Q: A lone histidine sits among arginines and leucines on the largely helical site where this antibody Fv is placed. The target is a bacterial transcriptional activator domain-containing protein: MEGKNSNPAGVREAVTNTDLSPAATPQPSEAQSRVLARLLGMADRYRSEDALCQAADICFDLIENHEHSPEAGRAREHLMEIAEHYENGGQRRLARHLYERLL

The starting Fv is: VH: EVQLVESGGGLVQPGGSLRLSCAASGFTINNAEMHWVRQAPGKGLEWVAYIYQSFDFTDYADSVKGRFTISADTSKNTAYLQMNSLRAEDTAVYYCARIESYKSGGKIIEEAYWGQGTLVTVSS VL: DIQMTQSPSSLSASVGDRVTITCRASQDVKDELAWYQQKPGKAPKLLIYSASSLQSGVPSRFSGSGSGTDFTLTISSLQPEDFATYYCQQYRKFPFTFGQGTKVEIK

Predicted structure:
Amino acid sequence: MEGKNSNPAGVREAVTNTDLSPAATPQPSEAQSRVLARLLGMADRYRSEDALCQAADICFDLIENHEHSPEAGRAREHLMEIAEHYENGGQRRLARHLYERLL
Amino acid sequence: EVQLVESGGGLVQPGGSLRLSCAASGFTINNAEMHWVRQAPGKGLEWVAYIYQSFDFTDYADSVKGRFTISADTSKNTAYLQMNSLRAEDTAVYYCARIESYKSGGKIIEEAYWGQGTLVTVSS
Amino acid sequence: DIQMTQSPSSLSASVGDRVTITCRASQDVKDELAWYQQKPGKAPKLLIYSASSLQSGVPSRFSGSGSGTDFTLTISSLQPEDFATYYCQQYRKFPFTFGQGTKVEIK
């Protein structure tokens, strides 16, 4: 139960991306955010079904190709938990490789 | 029963290429931790490469990085070692192995299965 | 890379002798250390894993000890079939390096 400060407000200031420039086309960052959120949801689904390699594929794609997104941050957390799963299951070499690829 | 059979060794000139195969039976290669380990004549063991196909994880010894590629074909249940830009110091018996650990009954259990090896000779 | 140094490089001993082989890692490998036996013309055989855990089917005269950087393989009463070369290997960190080997000759 590590190091978790409860943030009682749970509030962070939303940085609105109401930048005036993008009116000509659908907001690409909003459309991309919806796609990335769906991918993360698929990874969650795969994890719940114990399909860890499929979940990891999605998570590595998010980290490697969308590294500045909030979804990449969540993907990194998923991969840490997947690595812990293999470590706790005794697959030490595989867990080591997962951890090293995350760094 | 678990079996690993290497093939593809032979004589090759420096700068040449060779592809080794490791046919696996008794388990599914995509969820196995597969290794290549080599031994030069009269010398010790040298770890060469690792693959876990399901995560597309590979890793290599520094001596072969950039020249060798480990891969697996799950439909043939076979691991491969593609060796390019071969050098005399690559002369060795090459073993494939399944070496992994897992927890059973609260204890770490290690499994290690080795093939018979295949000889690669790099010489003019 | 973690370098593994075995000592001695070779030894001669009589049947019944206690044989001790050491392995030193250049970095902390915790308990992720294996010992292999190899006879001429054969693939290596795993004896000890996790520094001290005896592999199934390996005679109890073999034992391993140590953690961190210093490890020992002991054969409490050498038998004729123990003539072989012994290797340590760390598997804490890629690449999974072997020691250079210790050849045990029966006198």

How should I read the residue names and results?

A: H: and L: mark the antibody's heavy and light chains, each numbered sequentially. Unprefixed residues, such as that histidine, H97, are the target's. Structures and binding effects alike are computed, with no experimental test.

Q: Round one pairs H:Y52F in CDR-H2 with H:K107R in CDR-H3. What happens?

A: The pair is predicted to be neutral, so the starting design remains the current lead. Either ring rests against L94, suggesting the hydroxyl is dispensable. Neither lysine nor arginine at H:107 keeps a steady contact.

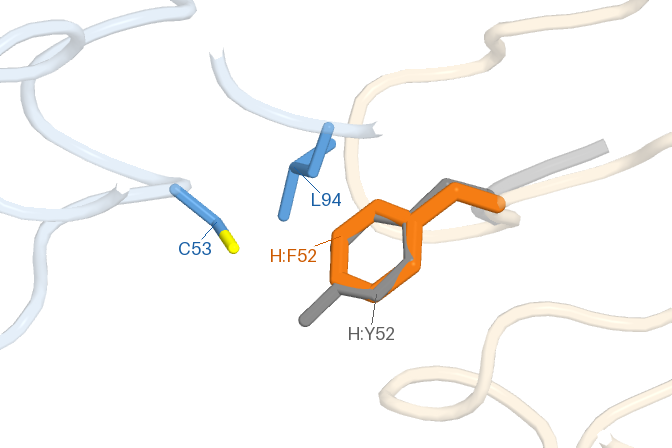
H:Y52F near C53 and L94, with the old side chain gray, the new one orange and target residues blue. Throughout, dashed lines are the polar contacts of just the one model drawn; some don't hold up in repeat predictions, and the text doesn't count them.

Q: What about H:S101Q and H:K103Q, both in CDR-H3?

A: They are predicted to impair binding. H:Q101 hydrogen-bonds to the backbone of R92 and R93, where serine reached G90 and R92. H:Q103 keeps the backbone pairing with G89 but loses lysine's packing there and its bond to N88. Which change matters is unclear.

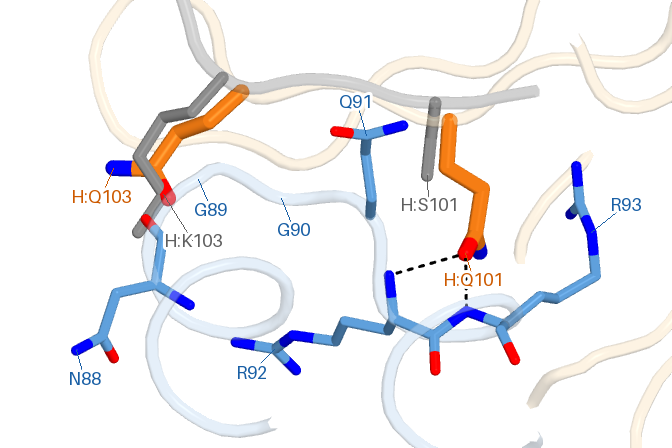
H:S101Q and H:K103Q beside the stretch from N88 to R93.

Q: And H:F55E in CDR-H2 with H:E110Y in CDR-H3?

A: The modelled interface deteriorates sharply, leaving no reliable pose. H:F55 normally nestles among L52, C53, A56, Y86, L94 and L98, a largely nonpolar pocket that probably suits a carboxylate poorly. Tyrosine also cannot reproduce H:E110's salt bridge with R93.

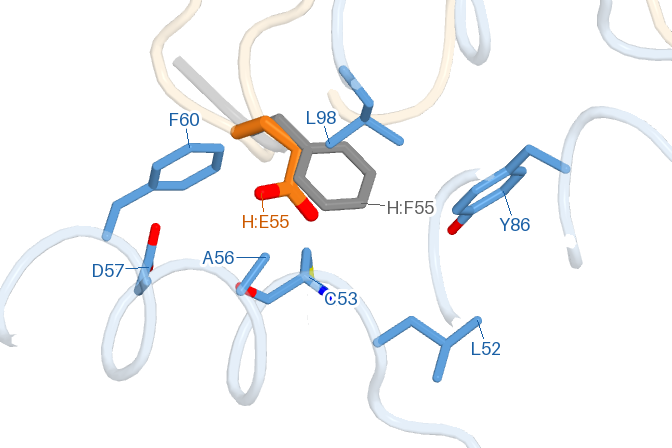
H:F55E laid onto the earlier pose, near L52, C53, A56 and Y86.

Q: How does H:S101Q fare alongside H:Y50L in CDR-H2?

A: It ranks about level, and the current lead stays. Leucine gives up tyrosine's packing on H97, and glutamine only grazes G90 through R93. H:E33 gains a salt bridge with R93, which may compensate.

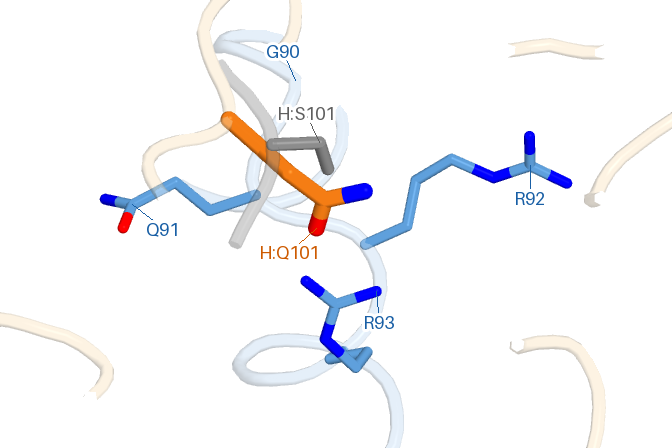
H:S101Q beside G90, Q91, R92 and R93.

Q: Suppose H:Y52F is combined with L:F94K in CDR-L3?

A: That is predicted to improve binding and becomes the current lead. H:F52 still leans on L94, while L:K94 replaces ring packing against H97 with a hydrogen bond. Since H:Y52F was part of a neutral pair earlier, lysine is the likelier contributor, perhaps because it suits the polar surface near E100.

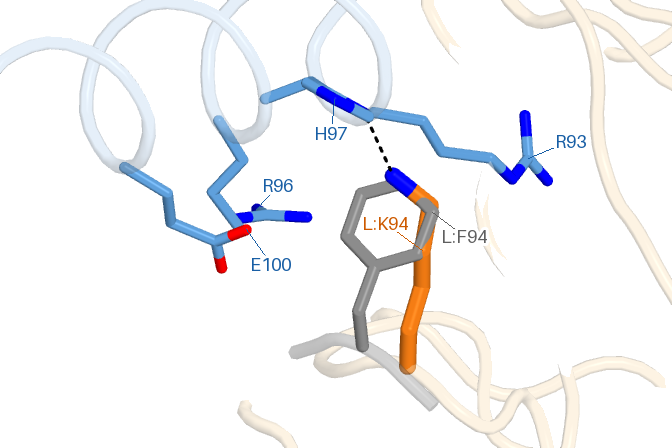
L:F94K near R93, R96, H97 and E100.

Q: What comes of H:F55P with L:R92K in CDR-L3?

A: The variant scores far below the current lead. Proline touches C53, A56, D57 and F60 but lets go of L52, Y86, L94 and L98, apparently too short to fill the pocket. L:K92 only brushes R96, losing the arginine's packing and backbone hydrogen bond.

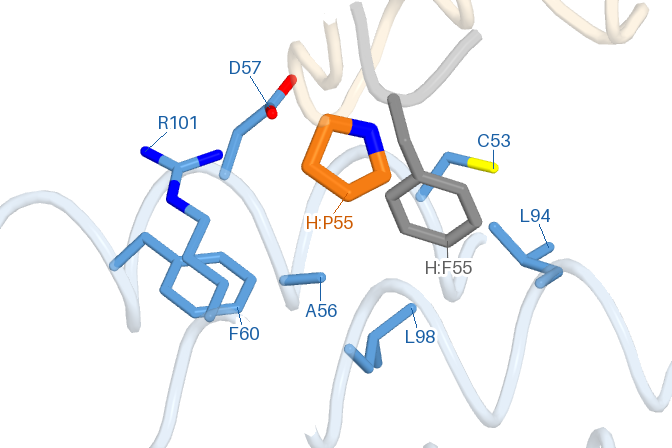
H:F55P near C53, A56, D57 and F60.

Q: And H:F55V with H:I108S in CDR-H3?

A: These are predicted to be strongly deleterious, and no dependable pose emerges. Valine is nonpolar but lacks phenylalanine's reach, while serine removes the bulk that H:I108 sets against R92. Either loss could contribute.

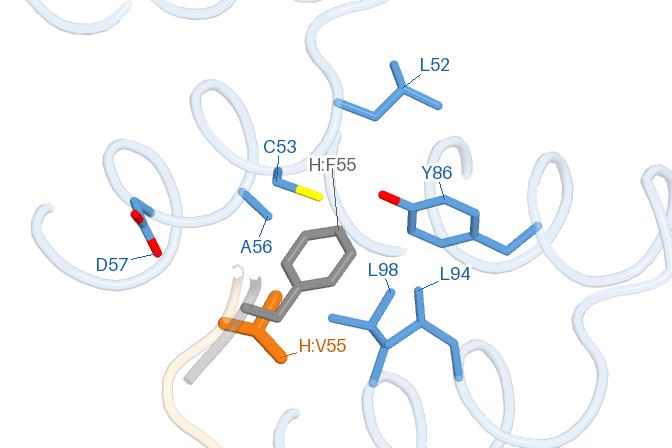
H:F55V among L52, C53, A56, Y86, L94 and L98.

Q: How about H:F55W with L:E32Q in CDR-L1?

A: That ranks much lower. Tryptophan keeps most pocket contacts and hydrogen-bonds to the C53 backbone, but leaves L52 and extends toward D57 and F60. Glutamine forfeits the salt bridges L:E32 makes with R92 and R96 in the current lead, so lost charge could matter as much as ring size.

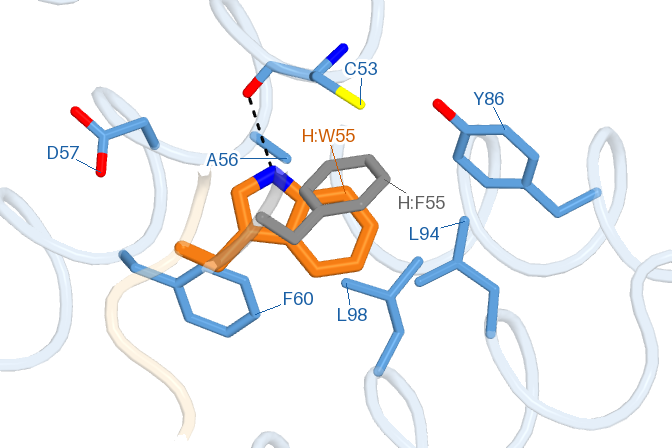
H:F55W among C53, A56, D57, F60 and Y86.

Q: What do H:E100D and H:E111D do in CDR-H3?

A: The modelled interface improves, and both substitutions join the current lead. Each shortens an acidic side chain, yet neither position touches the target steadily before or after, and H:K103 even loses its packing on N88. The contacts do not explain this gain.

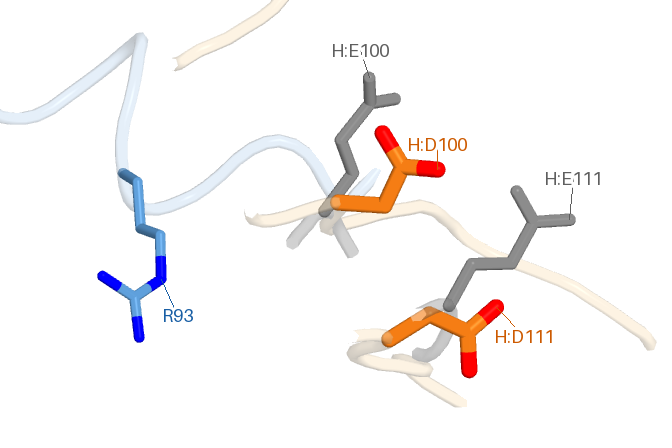
H:E100D and H:E111D, with the target's R93.

Q: Next is H:F57R in CDR-H2 with L:F96M in CDR-L3. The result?

A: They are predicted to impair binding severely, and the pose shifts. H:F57 covers F60, L94, H97, L98 and R101, whereas arginine turns to Q54 and forms a salt bridge with D57. That seems a poor trade for broad aromatic packing. Methionine also loses L:F96's faint contact with H97.

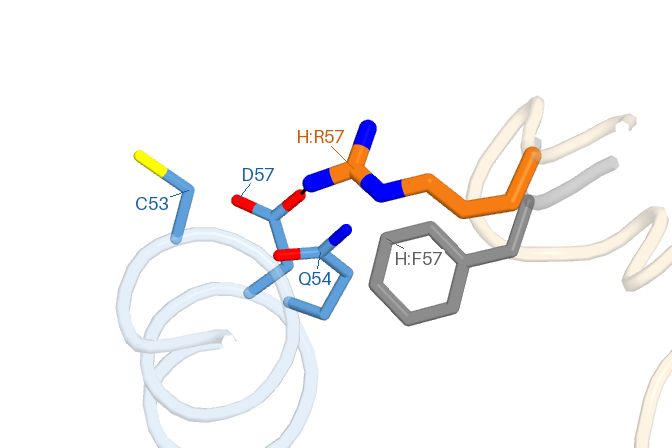
H:F57R near C53, Q54 and D57, with the old binder laid onto the new pose.

Q: What about H:S101T with H:K103M?

A: The predicted effect is neutral, so neither is kept. Threonine exchanges serine's bond to the G90 backbone for packing on Q91. Methionine loses the bonds to N88 and G89 but still lies along G89 and G90. These hydrogen bonds therefore look replaceable, perhaps provided that packing remains.

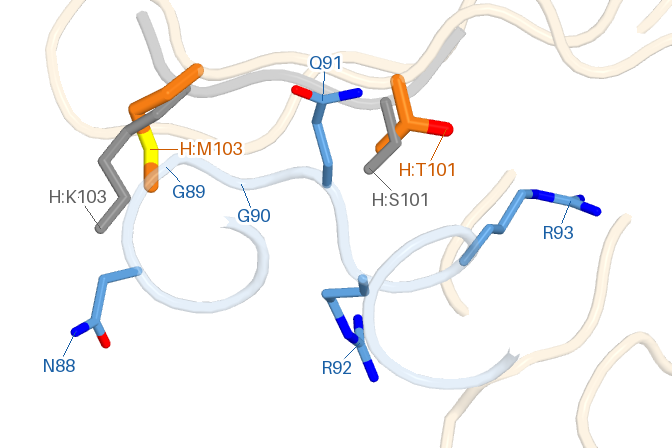
H:S101T and H:K103M along the stretch from N88 to R93.

Q: And L:E32R with L:Y91H in CDR-L3?

A: The design ranks lower and adopts a different pose. Arginine loses glutamate's salt bridge with R96 and finds no stable partner, plausibly repelled by this basic patch. Histidine leaves R93, where tyrosine packed, and merely skims E49.

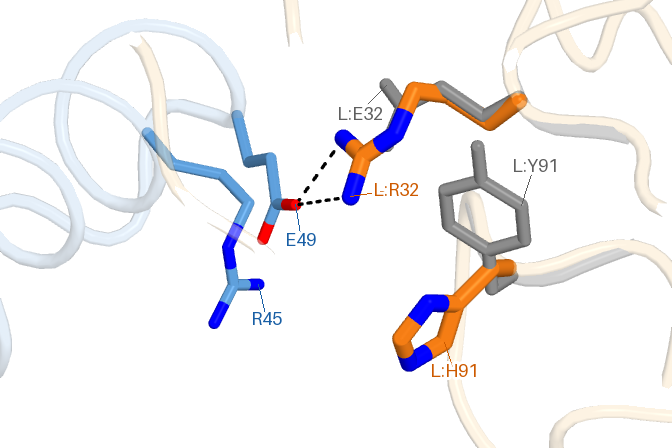
L:E32R and L:Y91H with R45 and E49, the old binder laid onto the new pose.

Q: How does H:F55P do with the reversion L:K94F?

A: The modelled interface deteriorates greatly, and the pose moves. Proline has no lasting target contact, vacating the pocket. L:F94 packs on H97 again, but sacrifices lysine's hydrogen bond there and the salt bridge to E100 present in the current lead.

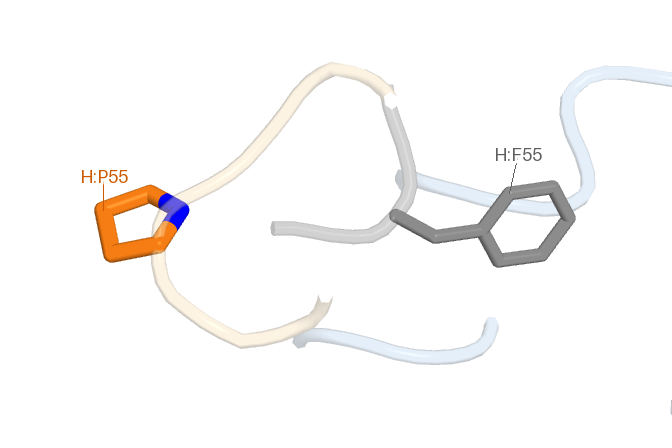
H:F55P with the old binder laid onto the new pose and no target residue close enough to draw.

Q: What follows from H:Q53P in CDR-H2 and L:Y91D?

A: The pair is predicted to be beneficial and becomes the current lead. Aspartate retains tyrosine's packing on R93, adds a salt bridge to it, and hydrogen-bonds through its backbone to R96. Charge pairing is a plausible explanation. H:53 has no steady contact with either side chain, though proline might help by stiffening the loop.

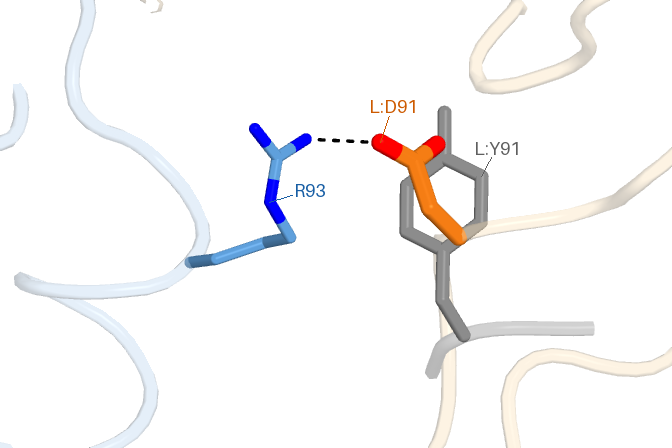
L:Y91D beside R93.

Q: And H:F55E with H:I99P in CDR-H3?

A: This scores far below the current lead, with no trustworthy pose. Glutamate again puts charge in place of the pocket-filling ring. H:I99 has only a glancing contact with R93, but proline could distort its loop.

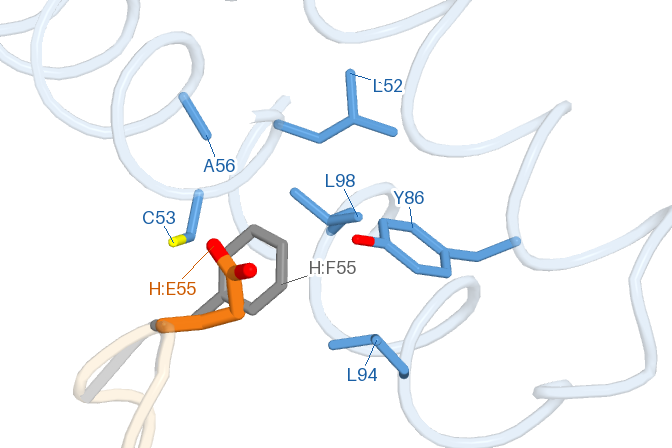
H:F55E laid onto the earlier pose, among L52, C53, A56, Y86 and L94.

Q: Which design is best overall?

A: The one carrying H:Y52F, H:Q53P, H:E100D, H:E111D, L:Y91D and L:F94K. It ranks far higher than the start, with a confidently modelled interface: VH: EVQLVESGGGLVQPGGSLRLSCAASGFTINNAEMHWVRQAPGKGLEWVAYIFPSFDFTDYADSVKGRFTISADTSKNTAYLQMNSLRAEDTAVYYCARIDSYKSGGKIIEDAYWGQGTLVTVSS VL: DIQMTQSPSSLSASVGDRVTITCRASQDVKDELAWYQQKPGKAPKLLIYSASSLQSGVPSRFSGSGSGTDFTLTISSLQPEDFATYYCQQDRKKPFTFGQGTKVEIK

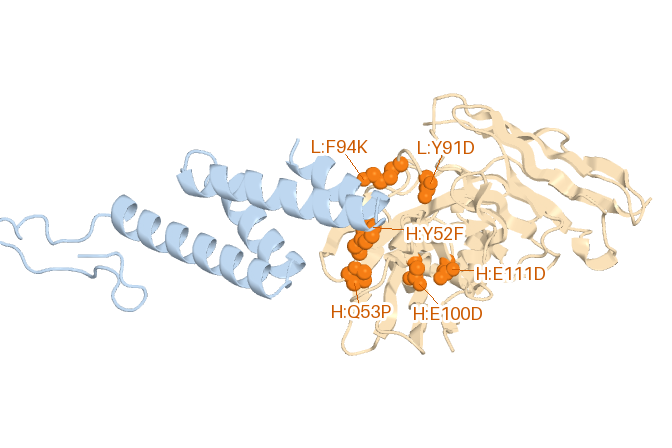
The final complex, target pale blue and binder pale orange, with side chains that differ from the start as orange spheres.

Q: What does this target want from a binder?

A: The predictions favor aromatic packing on one part of the site and complementary charge on the other. H:F55 fills the pocket around L52, C53, A56, Y86 and L94, while H:F57 covers F60, H97 and L98. Phenylalanine looks best suited to both, since every variant replacing either ranks far lower, although each carries a second substitution.

The arginines favor acidic partners: L:D31 for R92, L:E32 for R96, and H:E33, H:E110 and L:D91 for R93. Lysine at L:94 complements E100. H:50, H:52, H:101 and H:103 appear more tolerant, though glutamines at H:101 and H:103 together are disfavored.

The predictions argue against shrinking, enlarging or charging H:F55, putting arginine at H:57, and removing or reversing the negative charges facing the target's arginines.